# Changing a nanobody against 3-isopropylmalate dehydratase

The target was the small subunit of 3-isopropylmalate dehydratase, an enzyme of leucine biosynthesis. The site spanned helices, loops and nearby strands, mixing hydrophobic and charged side chains. All structures and outcomes here were computed, and none was measured.

Target sequence: MNKTLRGRVHKYDRDNIDTDVIIPGPYLKIHDHKELAKHAMEGIDPKFPEKVSQGDFLVTGNNFGCGSSREHAPIALSQTGIKAILSPSFARIFYRNAVDGGYLLPIEIDESTVKKISDKDELEIDLEQNRITNITKNEQYQMKPFPELIAKIVEAGGLMNYKPSSA

Starting nanobody: QVQLQESGGGLVQAGGSLRLSCAASGTIYRGNIMGWYRQAPGKEREFVAAIWGDIITFYADSVKGRFTISRDNAKNTVYLQMNSLKPEDTAVYYCAVLRFKLSTGESTDYWGQGTQVTVSS

Predicted structure:
């Protein structure tokens, strides 16, 4: 049984969507995550939170999540219902905040794949085979594997075999 | 420090179902990997299933299609729904939490005491 994600694309074909675009500074004092989510992506589309359904995908240009470090950015996006973001590259700190916090899955794809995906396309993502099926266009794409996260799960074999008696 | 408490084990006939629960105390587990492992008598402990957040799940081939892992992040609890049980599933089932951070390279695991599952033919 394969693990798959399925949802509709919300595409913002812009490089360097920074943390101020994702969650503007005045909202960083908001503690309620549901309230914070109402302002997700406000710097580029104030209606984004109203458009997103649970399990939908965000598709963007290069260097998503750049700018100052804001854990509020992946929190706000996650709380709208986004489970994964597809981009050619992510700012390192955003990637780490999203993964370390368990908020959402940053998926790396080629720039050519971004160009093939349209707003409102329906995608199915197979995380075991690193394959993206565009159901709307009947196309398939490859995504970069998640060696760090998957390696930690697979290295649970090391945890399964860990014997601290040598300490 | 994380403490893990399993429940829901017991005796069941082949073809039956059980639901295991594991409650965790202490830390926030959304970014941690939570999982289930099992050990039959005379065998090594083996991986059963793992979940990250509420997004990614992994299963051993021997349980795919029969077992389902889920978690409730608000309750710091992971579940293992076991359907179509076979005598070969008889084992002590352990809950585990793998804490890790990409930012620091931290990696620490925590284990429960285990709960017995016995499947009779």
């Amino acid at each position: 049984m394969n693990k798959t994600l399925r949802g509709r694309v919300h595409k913002y074909d812009r490089d360097n969507i920074d943390t101020d675009v994702i969650i503007p500074g005045p909202y960083l004092k908001i503690h309620d995550h549901k309230e914070l989510a109402k302002h997700a992506m406000e710097g580029i589309d104030p209606k984004f939170p109203e458009k997103v359904s649970q399990g939908d995908f965000l598709v963007t240009g290069n260097n998503f999540g750049c700018g100052s470090s804001r854990e509020h950015a992946p929190i706000a996006l996650s709380q709208t219902g986004i489970k994964a973001i597809l981009s050619p590259s992510f700012a390192r700190i955003f990637y780490r905040n999203a993964v370390d916090g368990g908020y959402l899955l940053p998926i790396e794809i080629d720039e050519s794949t971004v160009k093939k995906i349209s707003d409102k396309d329906e995608l199915e993502i197979d995380l075991e085979q690193n394959r993206i099926t565009n159901i709307t266009k009947n196309e398939q794409y490859q995504m970069k594997p998640f060696p760090e996260l998957i390696a930690k799960i697979v290295e649970a074999g090391g945890l399964m075999n860990y014997k601290p008696s040598s300490a | 420090q994380v403490q893990l408490q399993e429940s829901g084990g017991g005796l069941v006939q082949a073809g039956g179902s059980l639901r295991l629960s594991c409650a965790a105390s202490g830390t926030i587990y959304r970014g941690n990997i939570m999982g289930w492992y099992r050990q039959a008598p005379g065998k090594e402990r083996e991986f059963v299933a793992a979940i990250w957040g509420d997004i990614i799940t992994f299963y051993a081939d021997s349980v795919k299609g029969r077992f389902t892992i889920s978690r409730d992040n608000a309750k710091n609890t992971v579940y293992l729904q076991m359907n179509s049980l076979k005598p070969e599933d008889t084992a002590v089932y352990y809950c585990a939490v793998l804490r890790f951070k990409l930012s620091t390279g931290e990696s620490t695991d925590y284990w429960g005491q285990g709960t017995q599952v016995t499947v009779s033919s």

Numbering runs sequentially along each chain rather than following an antibody scheme. Every change was in the nanobody, and each mutant was built on and compared with the incumbent, the best design so far.

## Leucine 102 to arginine, serine 107 to arginine

Predicted binding was greatly reduced, with no reliable pose. In CDR3, Leu102 had rested against target Tyr95, Val99 and Glu148, while Ser107 grazed target Lys152. Positive charge may have suited neither the largely nonpolar patch nor the neighboring lysine.

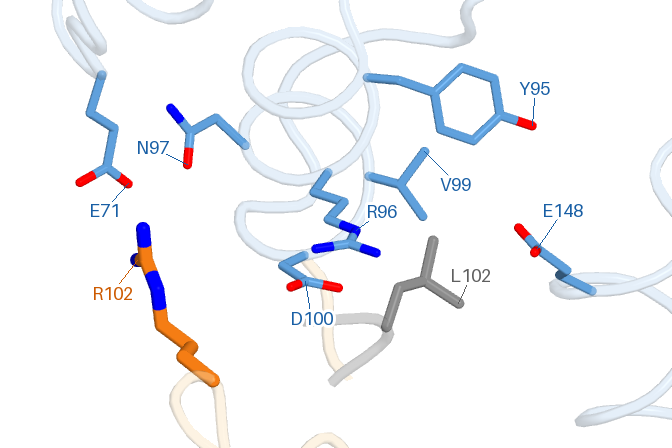
Leucine 102 to arginine, overlaid on the earlier pose near target Tyr95 and Val99, with the old side chain gray, the new orange and target residues blue. Here and below, any dashes link polar atoms that lie close in one sampled model; the text goes by what most predictions agree on, which may be fewer bonds.

## Isoleucine 56 to leucine, lysine 101 to arginine

This pair improved predicted binding and became the incumbent. As the pose shifted, CDR2 residue 56 exchanged target Leu105 for Leu5 and Leu127, perhaps a better hydrophobic fit. CDR3 residue 101 stayed against target Asp100. Either change could have been responsible.

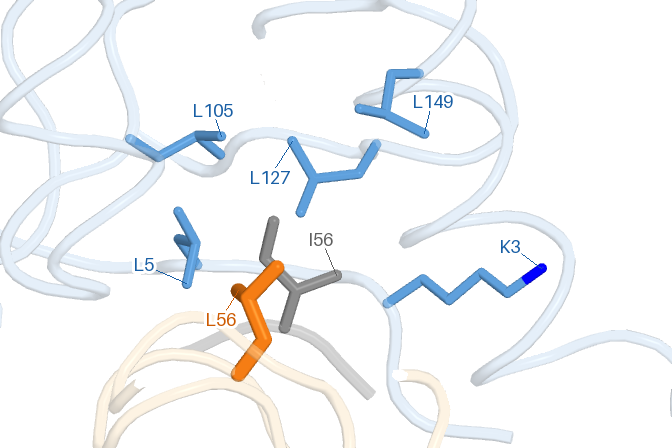
Isoleucine 56 to leucine, with target Leu5, Leu105 and Leu127.

## Isoleucine 55 to glutamine, leucine 98 to tyrosine

Predicted binding was essentially unchanged, so the incumbent stayed. Ile55 in CDR2 had lain against target Lys83, Tyr103 and Leu104, whereas polar glutamine only brushed the surface. In CDR3, the larger Tyr98 firmed up a faint contact with target Lys152, possibly compensating.

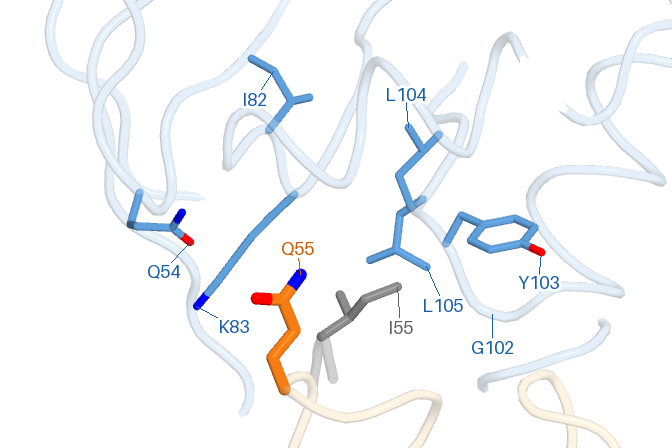
Isoleucine 55 to glutamine, with target Lys83, Tyr103 and Leu104.

## Arginine 30 to leucine, glycine 31 to alanine

These CDR1 changes reduced predicted binding. Leu30 still met target Tyr103 but could not replace arginine's hydrogen bonds to the backbone of target Gly101 and Gly102. Residue 31 also lost its backbone hydrogen bond with target Asp100, so the loop was probably less well anchored.

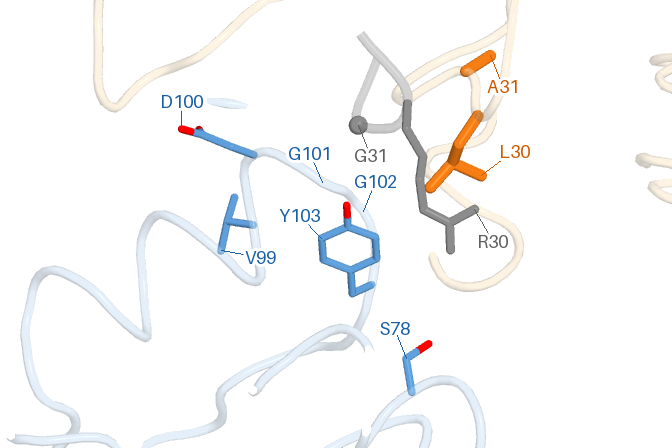
Arginine 30 to leucine and glycine 31 to alanine, with target Asp100 through Tyr103.

## Arginine 30 to lysine, leucine 56 to serine

The mutant left predicted binding about unchanged and was set aside. It docked differently: Lys30 had no stable contact, and Ser56 traded the target leucines for a hydrogen bond to target Arg96. The result therefore said little about the original pose.

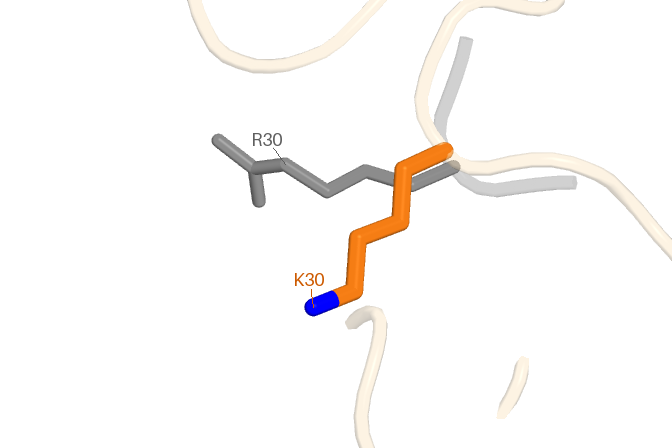
Arginine 30 to lysine, with the old binder overlaid on the new pose and no target residue close enough to draw.

## Glycine 53 to arginine, isoleucine 55 to valine

Predicted binding was sharply reduced, and no dependable pose emerged. Gly53 in CDR2 had skimmed target Gly102, where arginine may have lacked room. Valine also shortened the side chain that had met target Lys83, Tyr103 and Leu104.

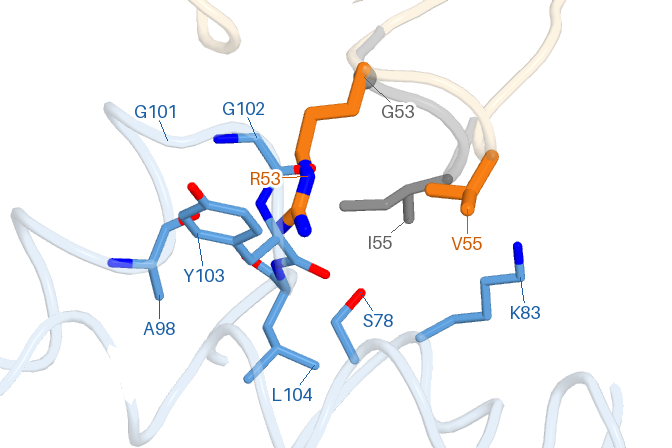
Glycine 53 to arginine and isoleucine 55 to valine, overlaid on the earlier pose near target Lys83 and Gly102.

## Leucine 102 to asparagine

This change alone greatly reduced predicted binding, leaving the pose uncertain. Leucine had nestled against target Tyr95, Val99 and Leu149 while its backbone hydrogen-bonded to Asp100. Asparagine is similar in size but polar, suggesting that this patch needed hydrophobic contact.

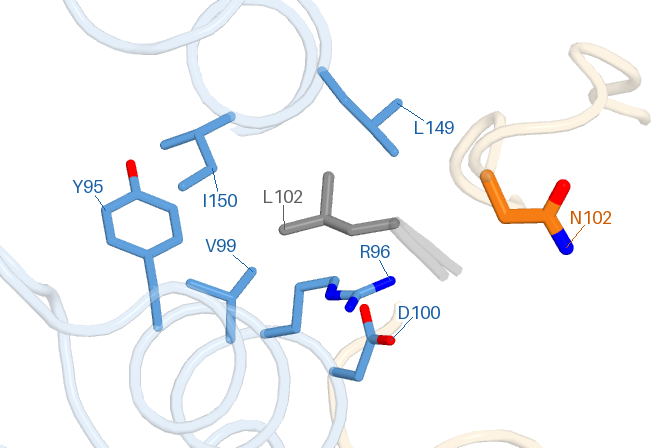
Leucine 102 to asparagine, overlaid on the earlier pose near target Tyr95, Val99 and Leu149.

## Leucine 56 to glutamine, leucine 98 to alanine

Together these reduced predicted binding. Gln56 gave up target Leu5 and Leu127 for a hydrogen bond to the target's Asn2 backbone, while residue 98 remained marginal. Lost hydrophobic packing may have mattered in this pose, although serine at 56 had been tolerated in another.

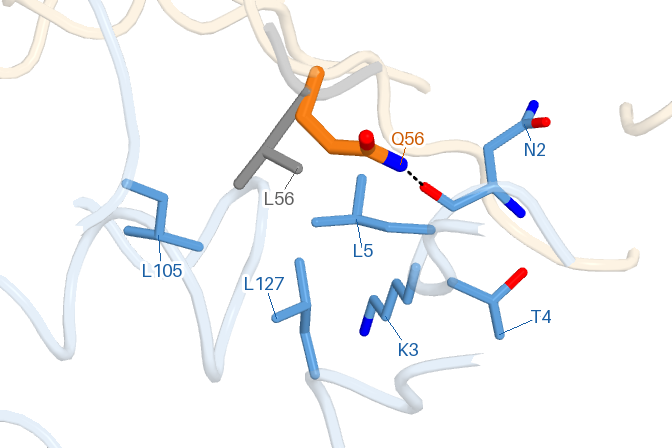
Leucine 56 to glutamine, with target Asn2, Leu5 and Leu127.

## Glycine 53 to arginine, serine 107 to lysine

A large reduction in predicted binding followed, without a credible pose. Arg53 again may have crowded target Gly102. Lys107 replaced a hydrogen-bond partner of target Lys152 with a like charge, so either change could have been at fault.

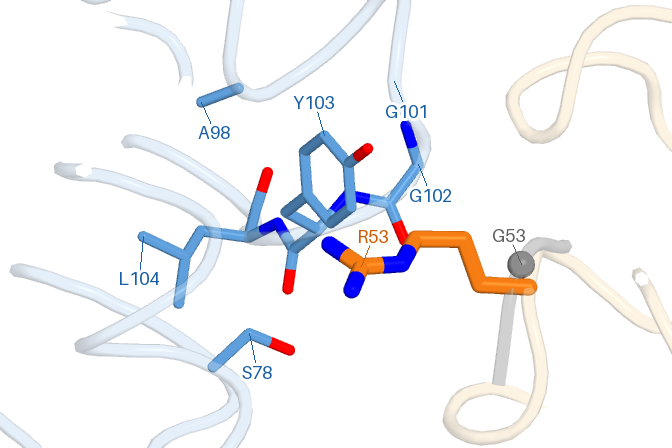
Glycine 53 to arginine, overlaid on the earlier pose near target Gly101 and Gly102.

## Tyrosine 59 to phenylalanine, aspartate 109 to asparagine

Predicted binding was effectively unchanged, and the incumbent remained. CDR2 residue 59 only grazed the target's N-terminus in either form. In CDR3, Asn109 lost aspartate's hydrogen bonds to target Tyr162 and Ser165. The pose shifted, and new contacts from framework Tyr37 to target Gly157 and Met160 perhaps compensated.

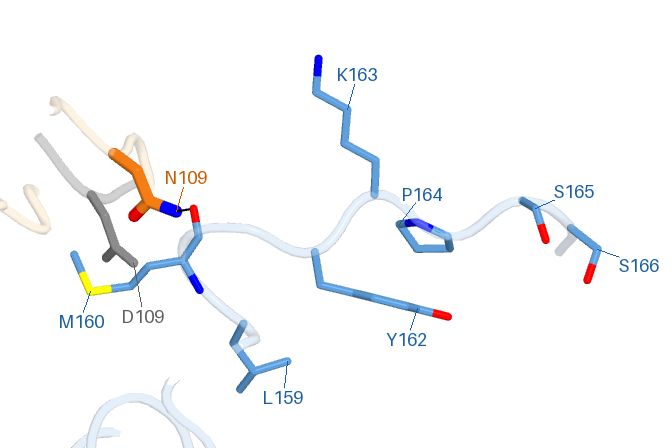
Aspartate 109 to asparagine, with target Tyr162 and Ser165.

## Phenylalanine 58 to tyrosine, leucine 102 to alanine

In this mutant, predicted binding was reduced. CDR2 residue 58 kept target Lys3 but lost Gly157. Ala102 retained target Val99 and the backbone bond to Asp100 but no longer reached Tyr95 or Leu149. That fitted a need for nonpolar bulk, though tyrosine may have contributed.

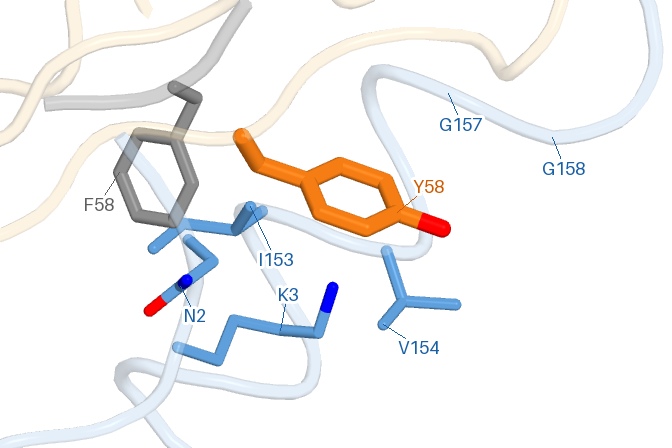
Phenylalanine 58 to tyrosine, with target Lys3 and Gly157.

## Arginine 30 to tryptophan, isoleucine 55 to valine

The combination reduced predicted binding. Trp30 preserved a hydrogen bond to the target's Gly102 backbone but lost the one to Gly101 and the contact with Tyr103. The shorter Val55 merely brushed isoleucine's former partners. Both changes plausibly loosened the hold on this target loop.

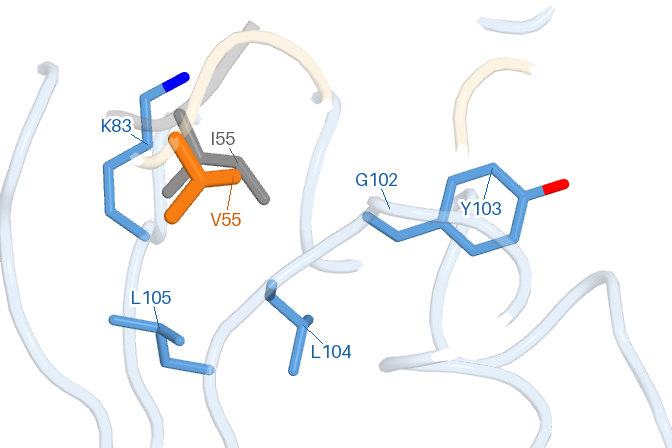
Isoleucine 55 to valine, with target Lys83, Tyr103 and Leu104.

## Asparagine 32 to aspartate, serine 107 to glutamate

Predicted binding improved, making this mutant the incumbent. CDR1 residue 32 had no lasting target contact before or after. Glu107 lost serine's hydrogen bond and only grazed target Lys152, though their opposite charges may have helped. In the shifted pose, nanobody Ile33 gained target Leu149 and Lys152. Neither change could be credited alone.

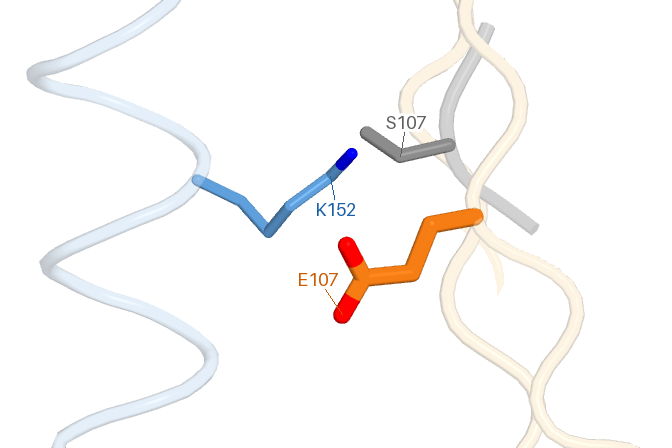
Serine 107 to glutamate, with target Lys152.

## Phenylalanine 100 to leucine

With predicted binding roughly unchanged, the incumbent was kept. This CDR3 residue held target Leu149 and exchanged Val99 and Glu148 for Ile153 as the pose moved. Hydrophobic character apparently mattered more than an aromatic ring.

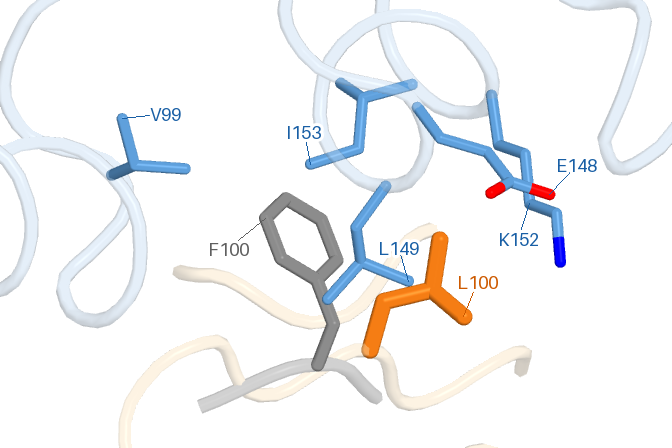
Phenylalanine 100 to leucine, with target Val99, Leu149 and Ile153.

## Methionine 34 to alanine

The change improved predicted binding and was carried forward. Neither side chain at this CDR1 position made stable target contact. The pose shifted, bringing framework Trp111 against target Pro164 while other contacts disappeared. The contacts did not explain the gain, which may have been indirect.

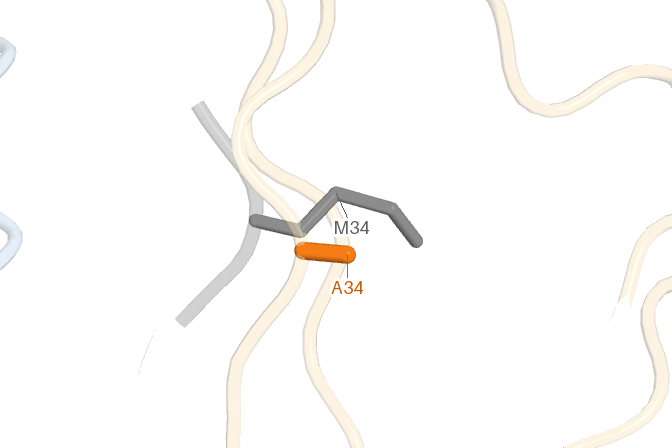
Methionine 34 to alanine, with no target residue close enough to draw.

## The final design and the target's preferences

The best design carried Asp32, Ala34, Leu56, Arg101 and Glu107. Its predicted binding was greatly improved over the start, with moderate confidence in the modelled interface.

Final nanobody: QVQLQESGGGLVQAGGSLRLSCAASGTIYRGDIAGWYRQAPGKEREFVAAIWGDILTFYADSVKGRFTISRDNAKNTVYLQMNSLKPEDTAVYYCAVLRFRLSTGEETDYWGQGTQVTVSS

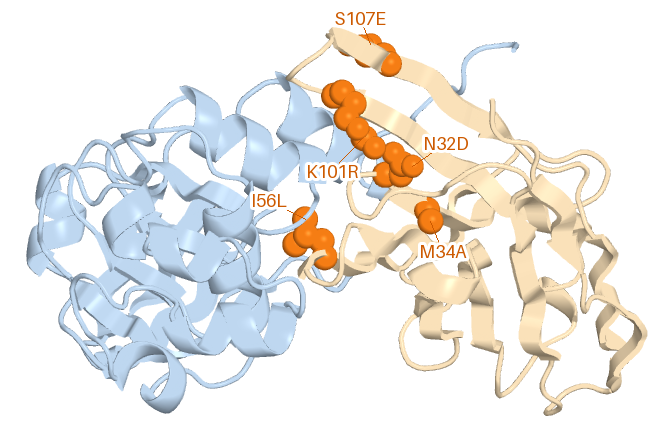
The final complex, with the target pale blue, the nanobody pale orange and changed side chains as orange spheres.

The predictions most clearly favored leucine at nanobody position 102, against target Tyr95, Val99 and Leu149, with nanobody Ser103 hydrogen-bonding to target Asp100. Trp52, Ile55, Leu56 and Phe58 supplied hydrophobic packing from CDR2, and position 100 accepted phenylalanine or leucine. Evidence from paired changes leaned toward arginine at 30, bonding to the target's Gly102 backbone, and glutamate at 107, which finally formed a salt bridge with target Lys152. Away from the contacts, alanine was preferred to methionine at 34.

The predictions argued against polar or small residues at 102 and, less certainly, against arginine at 53, valine at 55 and positive charge at 107.